# A nanobody against Ycf3

The target is photosystem I assembly protein Ycf3 from Paramecium, possibly just one domain of it: MKNSVIANALNTINQFEFELEYYDSANQINPEIADYYYVKADNLENMNRFEEALEYYDSAIQKNPEKADYFIGKGICKTKILSQYFIPIKKF

The starting binder is a nanobody: QVQLVESGGGVVQPGRSLRLSCAASGSTLPARDMGWYRQAPGKQRELVASIIVINSATNYADSVKGRFTISRDNSKNTMYLQMNSLKPEDTAVYYCYAEFPLSLRFGGSGSYDYWGQGTQVTVSS

The two are predicted to dock like this:
């Protein structure tokens, strides 16, 4: 039996929220692992919580400033914030 | 692309031990959950052991408790299954399994569950 498209979409949203709780716990247990801050930032970004995501990208960079993925993620997140204020004008 | 590669399978006599390894490649992020499944001929794939990465909490099938131990190397996305006191009913193909963070950047279009190709374990006299 196939899963419904609506059930799959809700499950995906719930999974991002569940992962935030998981990585809150990961940060408490292992506060020095930069990747856990980065995954949390990515989850927040996928939930359109961009300003919160930027804070966690910065935390990941502080813990390990050598991973390019952290800077790329932060840059993409910033462009998504700018896109909220820029609406393309379409011709009729 | 993430790949899981099992090793350490083989043919052994009852009562002996084997150690399986599962190495993950192609991911720069830690796995979230890892585990071992097995499938005997004519049976469904069943969970053998699992481990939660952040706190090392383990879970075992009743049939292997006290004989098998799952562990991992925190630094390498590598896990192990120590199989002691092996029995003929442990004969199966053993698959490693790993779940990685849900992310469009790291696993493609939302794919985050990965399976190895399997390694044969045969316990016979």
């Amino acid at each position: 039996m196939k899963n419904s498209v609506i059930a799959n979409a809700l499950n995906t949203i719930n999974q991002f929220e569940f992962e935030l709780e998981y990585y809150d716990s990961a940060n408490q247990i292992n506060p020095e692992i930069a990747d856990y801050y980065y995954v949390k930032a990515d989850n927040l970004e996928n939930m359109n919580r961009f300003e919160e995501a930027l804070e966690y990208y910065d935390s990941a960079i502080q813990k390990n400033p050598e991973k390019a993925d952290y800077f790329i993620g932060k840059g993409i997140c910033k462009t998504k914030i700018l896109s909220q204020y820029f609406i393309p004008i379409k011709k009729f | 692309q993430v790949q899981l590669v099992e090793s350490g399978g083989g043919v052994v006599q009852p009562g002996r031990s084997l150690r399986l390894s599962c190495a993950a490649s192609g991911s720069t992020l830690p796995a979230r959950d890892m585990g071992w499944y097995r499938q005997a001929p004519g049976k469904q794939r069943e969970l053998v052991a699992s481990i939660i990465v952040i706190n090392s909490a383990t879970n075992y099938a009743d049939s292997v408790k006290g004989r098998f131990t799952i562990s991992r190397d925190n630094s390498k996305n590598t896990m192990y299954l120590q199989m002691n006191s092996l029995k003929p009913e442990d004969t199966a193909v053993y698959y490693c399994y790993a779940e990685f963070p849900l992310s469009l950047r790291f696993g493609g279009s939302g794919s985050y569950d990965y399976w190895g190709q399997g390694t044969q374990v045969t316990v016979s006299s």

The site is mostly helical. It mixes the target's acidic Glu19, Asp35, Asp42 and Glu45 with aromatic and aliphatic residues such as Tyr22, Tyr36 and Val39, and all three binder CDR loops reach it. Numbering runs sequentially along each chain, without an antibody scheme. All structures and outcomes here are computed, and none is confirmed by experiment. The starting design is the first running best.

## L29N and R105H

The binder's Leu29 lies against the target's Asp35, Tyr38 and Val39, while Arg105 forms salt bridges with Asp42 and Glu45. By the model's reckoning, this mutant binds more weakly than the running best. It has no reliable pose, but lost nonpolar packing or lost charge could be responsible.

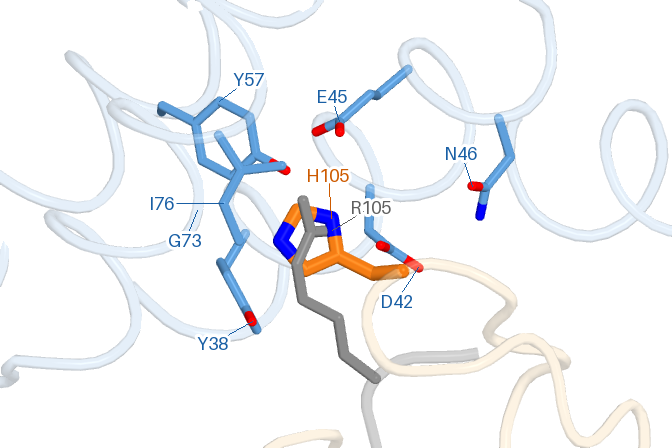
R105H near the target's Asp42 and Glu45, with the old side chain gray, the new one orange and target residues blue. The close-ups each come from a single predicted structure, whose polar contacts are dashed; only those that persist from model to model count as bonds in the text.

## R32I and L102R

Arg32 in CDR1 pairs with the target's Glu19 and touches Phe18 and Tyr22; Leu102 in CDR3 rests on Phe16. The predicted outcome is a loss of binding. The pose is uncertain, though isoleucine cannot supply the salt bridge.

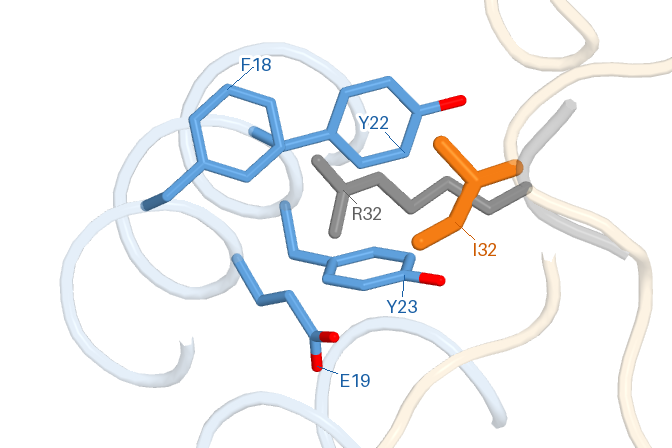
R32I beside the target's Phe18, Glu19 and Tyr22.

## P30G and V53Q

The binder's Pro30 sits against the target's Asp35 and Tyr36, and Val53 grazes Tyr22 and Tyr36. Introduce these mutations and predicted binding declines steeply. No clear pose emerges; glycine may loosen a loop that proline stiffens.

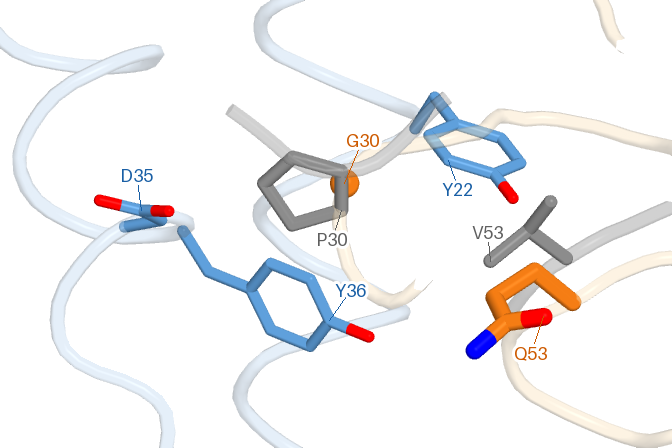
P30G and V53Q with the target's Tyr22, Asp35 and Tyr36.

## V53S and Y112R

Both binder residues are peripheral, Val53 brushing the target's Tyr22 and Tyr36, and Tyr112 its Gln15. As a binder, the mutant is presumably inferior to the running best. Its placement is unresolved, and such faint contacts do not explain the loss.

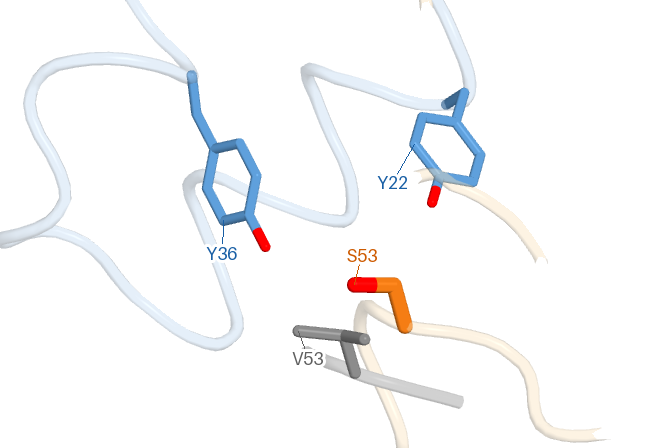
V53S near the target's Tyr22 and Tyr36.

## I54Y and R105M

Ile54 in CDR2 nestles among the target's Tyr22, Ser25, Ala26, Ile29 and Tyr36; Arg105 pairs with Asp42 and Glu45. The model rates this mutant a weaker binder. It cannot be placed reliably, but tyrosine may crowd the patch, and methionine lacks charge.

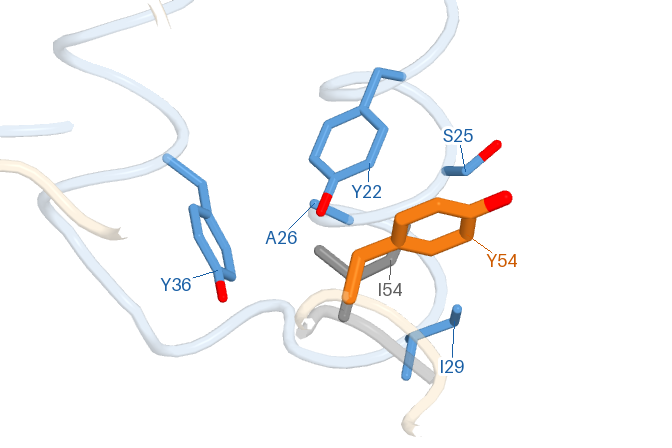
I54Y, overlaid on the earlier pose, among the target's Tyr22, Ala26 and Ile29.

## T28Q and R32N

The binder's Thr28 makes a backbone hydrogen bond to the target's Lys67, and Arg32 pairs with Glu19. The computed outcome is a large loss of binding. No trustworthy pose results, though short, neutral asparagine seems a poor substitute opposite glutamate.

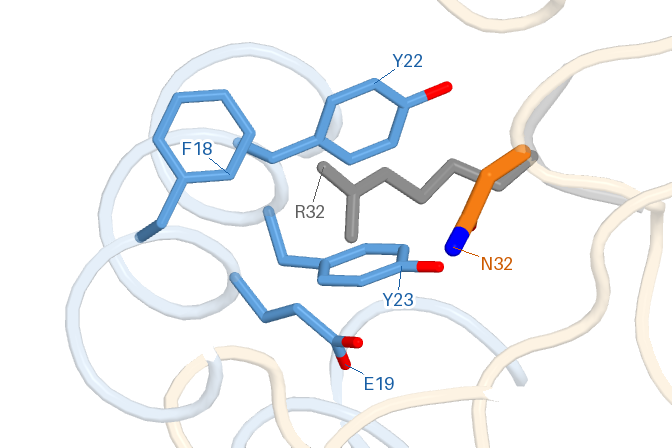
R32N, overlaid on the earlier pose, near the target's Glu19 and Tyr22.

## I54R, L102V and S103R

The binder's Ile54 occupies the patch around the target's Ala26, Leu102 touches Phe16, and Ser103 hydrogen-bonds to Asp42. Make all three changes and predicted binding drops sharply. The geometry is unknown; either arginine may be too bulky, even on an acidic target.

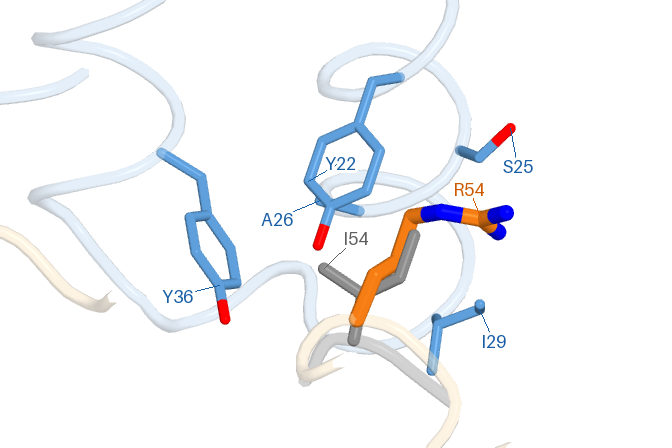
I54R, overlaid on the earlier pose, among the target's Tyr22, Ile29 and Tyr36.

## R32Y and Y112L

The binder's Arg32 engages the target's Phe18, Glu19 and Tyr22, whereas Tyr112 only skims Gln15. The mutant is expected to be inferior to the running best. Its pose is unsettled, and an aromatic ring presumably cannot replace the ion pair.

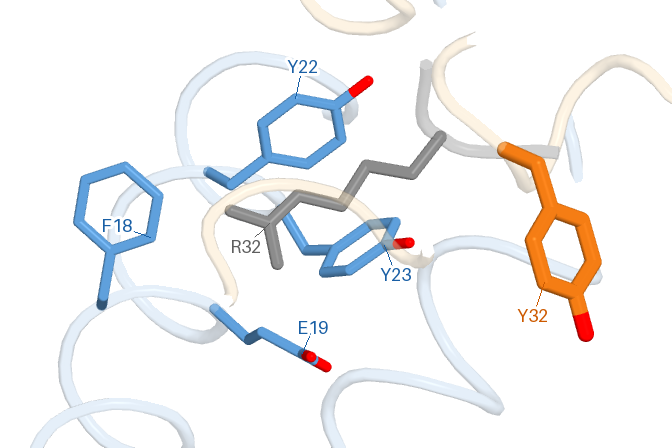
R32Y, overlaid on the earlier pose, beside the target's Phe18, Glu19 and Tyr22.

## R32P and F100M

Besides its salt bridge, the binder's Arg32 has a backbone hydrogen bond to the target's Tyr22; Phe100 has no lasting contact. By the model's estimate, this mutant binds far more weakly. No dependable pose is found, but proline removes both the charge and the backbone NH.

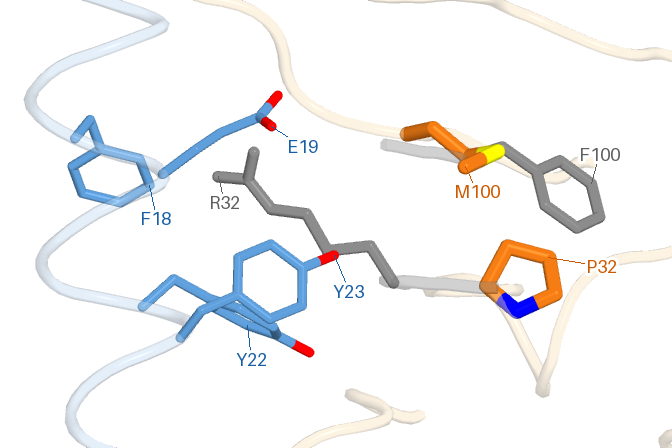
R32P and F100M, overlaid on the earlier pose, with the target's Glu19 and Tyr22.

## R32K and P101Y

Arg32 pairs with the target's Glu19, and Pro101 in CDR3 touches only Val39. The predicted outcome is a large gain in binding, and this mutant becomes the running best.

Lys32 retains the salt bridge and lies along the target's Tyr22 and Tyr23. Tyr101 spreads over Glu19, Tyr23, Val39 and Asp42 and hydrogen-bonds to Asp42, plausibly filling space that proline leaves empty. As the pose shifts, the binder's Thr28 bonds to the target's Asp69, Ser111 bonds to Glu19 and Leu104 meets Asn46, while Ser103 releases Asp42. The two mutations' shares cannot be separated.

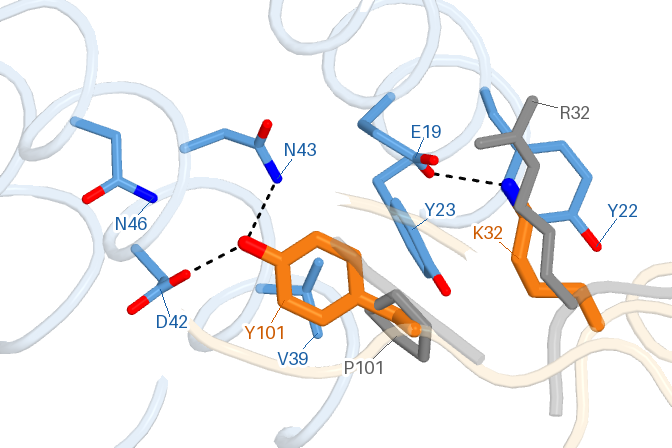
R32K and P101Y with the target's Glu19, Tyr23, Val39 and Asp42.

## K32L and I54V

The binder's Lys32 pairs with the target's Glu19, while Ile54 fills the Ala26 patch and makes a backbone hydrogen bond to Asn30. Introduce this pair and modelled binding declines greatly. In a different pose, Leu32 has no stable partner and Val54 lies against the target's Glu21 and Tyr22. Both anchors appear disrupted.

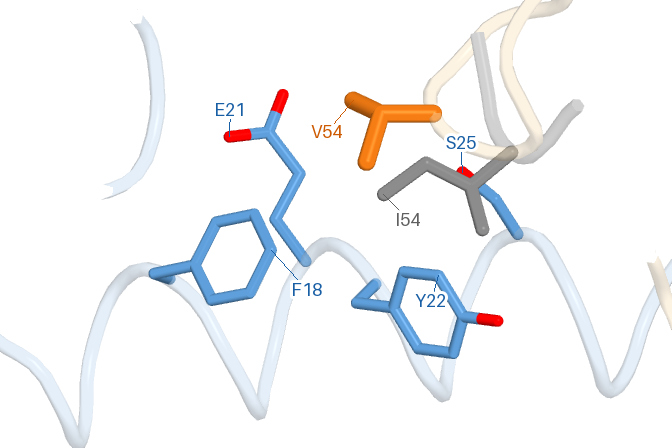
I54V, with the old binder overlaid on the new pose, near the target's Glu21 and Tyr22.

## Y101F, S103Q and R105P

The binder's Tyr101 hydrogen-bonds to the target's Asp42, Ser103 grazes Tyr38 and Asp42, and Arg105 now rests on Ile72. The mutant is presumably a far inferior binder. Phe101 keeps the packing but not the hydrogen bond, Gln103 bonds to the target's Tyr38 and Asp42, and Pro105 disengages. The pose shifts, breaking the binder's contacts with Asp69 and Asn46. The missing hydroxyl or a proline-constrained loop may outweigh glutamine's new bonds.

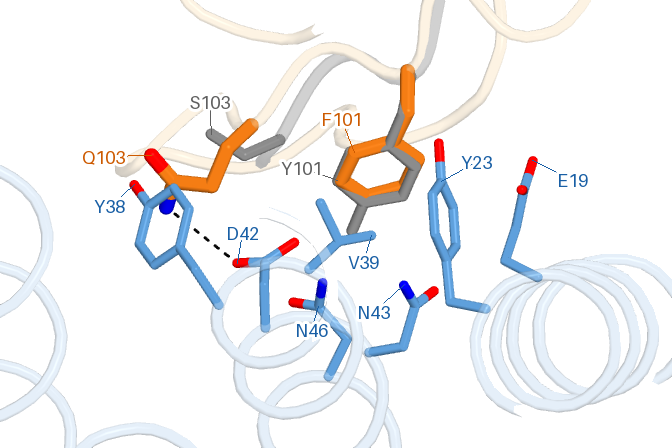
Y101F and S103Q with the target's Tyr23, Tyr38 and Asp42.

## Y101P and S111A

The binder's Tyr101 spans the target's Glu19, Tyr23, Val39 and Asp42, and Ser111 hydrogen-bonds to Glu19. The model judges this mutant much weaker than the running best. Pro101 reaches only Tyr23 and Val39, and Ala111 lets go. The binder's Leu102 gains contacts in the shifted pose, apparently too little to replace the ring and both hydroxyls.

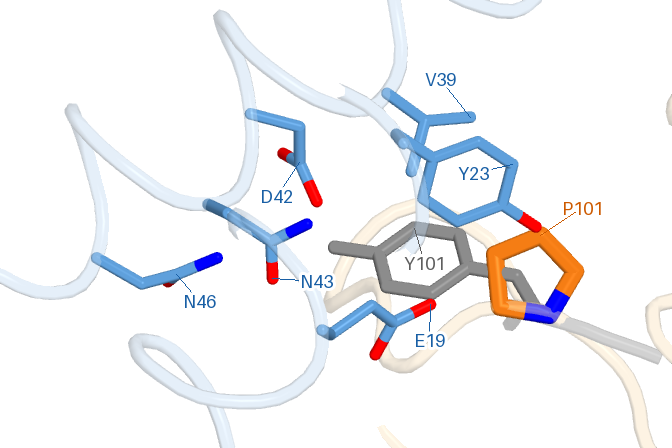
Y101P near the target's Tyr23, Val39 and Asp42.

## R105K and S109G

In CDR3, Arg105 rests on the target's Ile72 and Ser109 on Phe16. The computed outcome is a gain in binding, so both mutations are carried forward.

With a shift in pose, Lys105 forms salt bridges with the target's Asp42 and Glu45, hydrogen-bonds to Tyr57 and leans on Ile76. The binder's Ser103 regains Asp42, while Gly109 hardly touches the target. Lysine's compact charged tip may fit this acidic cluster better than arginine's broad one, though glycine's flexibility could also help.

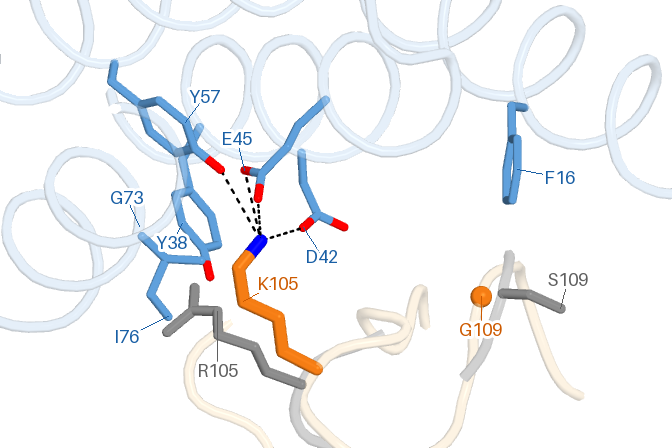
R105K and S109G with the target's Phe16, Asp42, Glu45 and Tyr57.

## P30I, N55D and L104R

The binder's Pro30 contacts the target's Asp35, Asn55 skims Ile29, and Leu104 rests on Asn46. Introduce these three and predicted binding declines. Ile30 extends to the target's Tyr38 and Val39, but the binder's Leu29 loses Asp35 and Val39, and Thr28 loses Lys67. Asp55 and Arg104 make only glancing contacts. Isoleucine may gain its packing at its neighbors' expense.

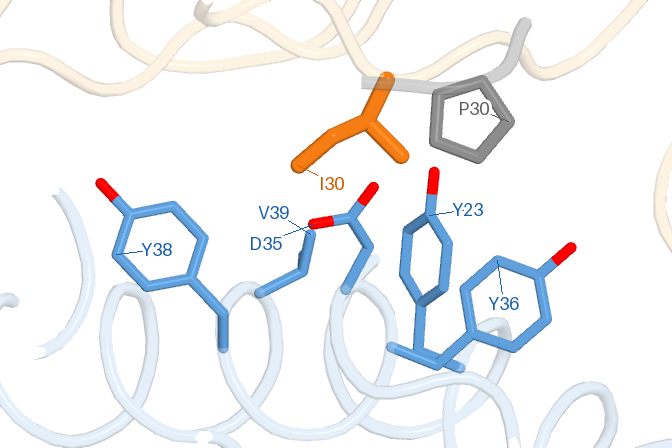
P30I against the target's Asp35, Tyr38 and Val39.

## S103N and L104I

The binder's Ser103 hydrogen-bonds to the target's Asp42, and Leu104 touches Asn46. This mutant is expected to be far inferior to the running best. Asn103 bonds to Tyr38 instead, while Ile104 still touches Asn46. Losing the Asp42 bond may matter, but the contacts hardly explain so large a drop.

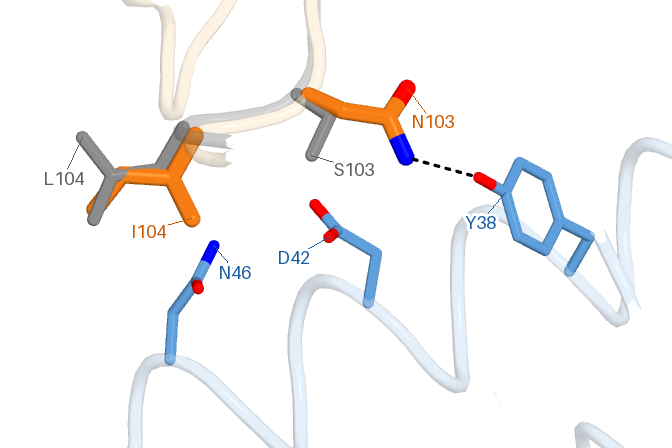
S103N and L104I beside the target's Tyr38, Asp42 and Asn46.

## K32R, Y101P and K105R

These mutations restore starting residues. The binder's Lys32 pairs with the target's Glu19, Lys105 pairs with Asp42 and Glu45, and Tyr101 now hydrogen-bonds to both Asp42 and Asn43. By the model's reckoning, the mutant binds far more weakly. Arg32 keeps its salt bridge, but Pro101 and Arg105 scarcely reach the target, and the binder's Ser103 and Ser111 lose their bonds. The CDR3 contacts seem to depend on one another.

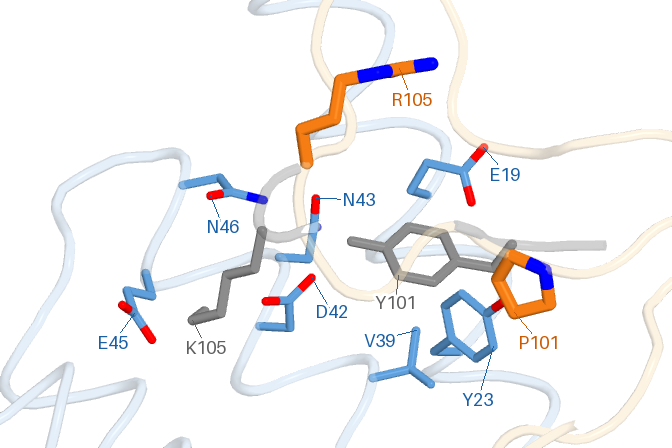
Y101P and K105R with the target's Tyr23, Asp42 and Glu45.

## K32H and L104P

The binder's Lys32 pairs with the target's Glu19, and Leu104 lies on Asn46. The predicted outcome is a large loss of binding. His32 offers Glu19 only a hydrogen bond, and Pro104 moves to the target's Phe16. The binder's Pro30 gains packing as Thr28 and Leu29 lose contacts. Lost charge, a distorted CDR3 or both could be responsible.

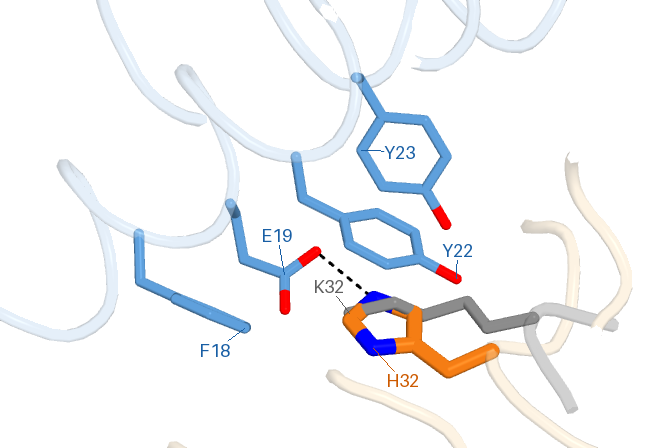
K32H beside the target's Glu19, Tyr22 and Tyr23.

## E99K, L102V and F106L

In CDR3, Glu99 and Leu102 have no persistent target contact, and Phe106 just brushes the target's Tyr38. Introduce these mutations and predicted binding improves, making this the running best. None of the new residues holds a contact, and the binder's Lys32 loses its backbone bond to Tyr22, so contacts do not explain the gain. E99K may help through longer-range attraction to the acidic surface.

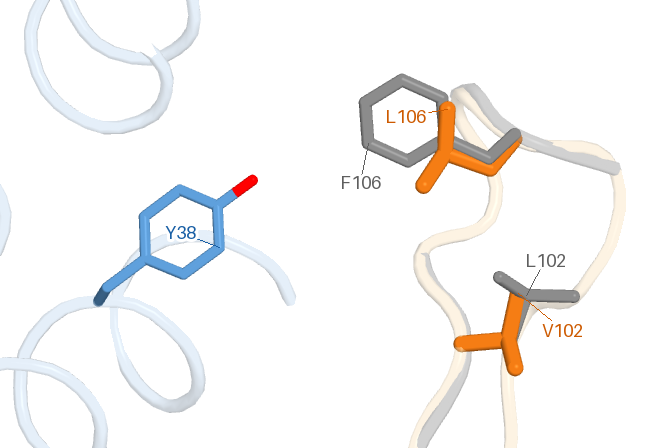
F106L and L102V with the target's Tyr38.

## What the target asks of a binder

The best design overall carries R32K, E99K, P101Y, L102V, R105K, F106L and S109G. It has a confidently modelled interface and is predicted to bind far better than the start.

Its sequence is: QVQLVESGGGVVQPGRSLRLSCAASGSTLPAKDMGWYRQAPGKQRELVASIIVINSATNYADSVKGRFTISRDNSKNTMYLQMNSLKPEDTAVYYCYAKFYVSLKLGGGGSYDYWGQGTQVTVSS

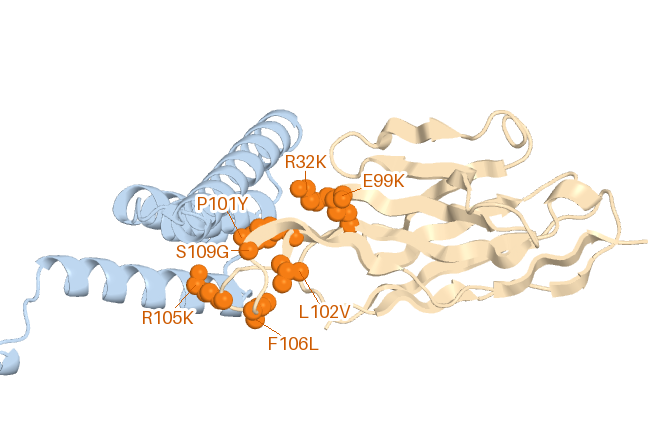
The final complex, with the target pale blue, the binder pale orange and side chains that differ from the start as orange spheres.

The predictions favor lysines at binder positions 32 and 105, one facing the target's Glu19 and the other its Asp42 and Glu45. Between these acidic spots they favor Tyr101, whose ring covers the target's Tyr23 and Val39 while it hydrogen-bonds to Asp42 and Asn43. The binder's small polar Thr28, Ser103 and Ser111 add hydrogen bonds, and its nonpolar Leu29, Pro30, Ile54 and Leu104 supply packing.

The predictions disfavor uncharged residues at binder positions 32 and 105, larger side chains at 103, a return to proline at 101, and replacing Pro30, Ile54 or Leu104. Positive charge appears useful only where it fits. Since every mutant combines several mutations, each single-position preference remains an inference.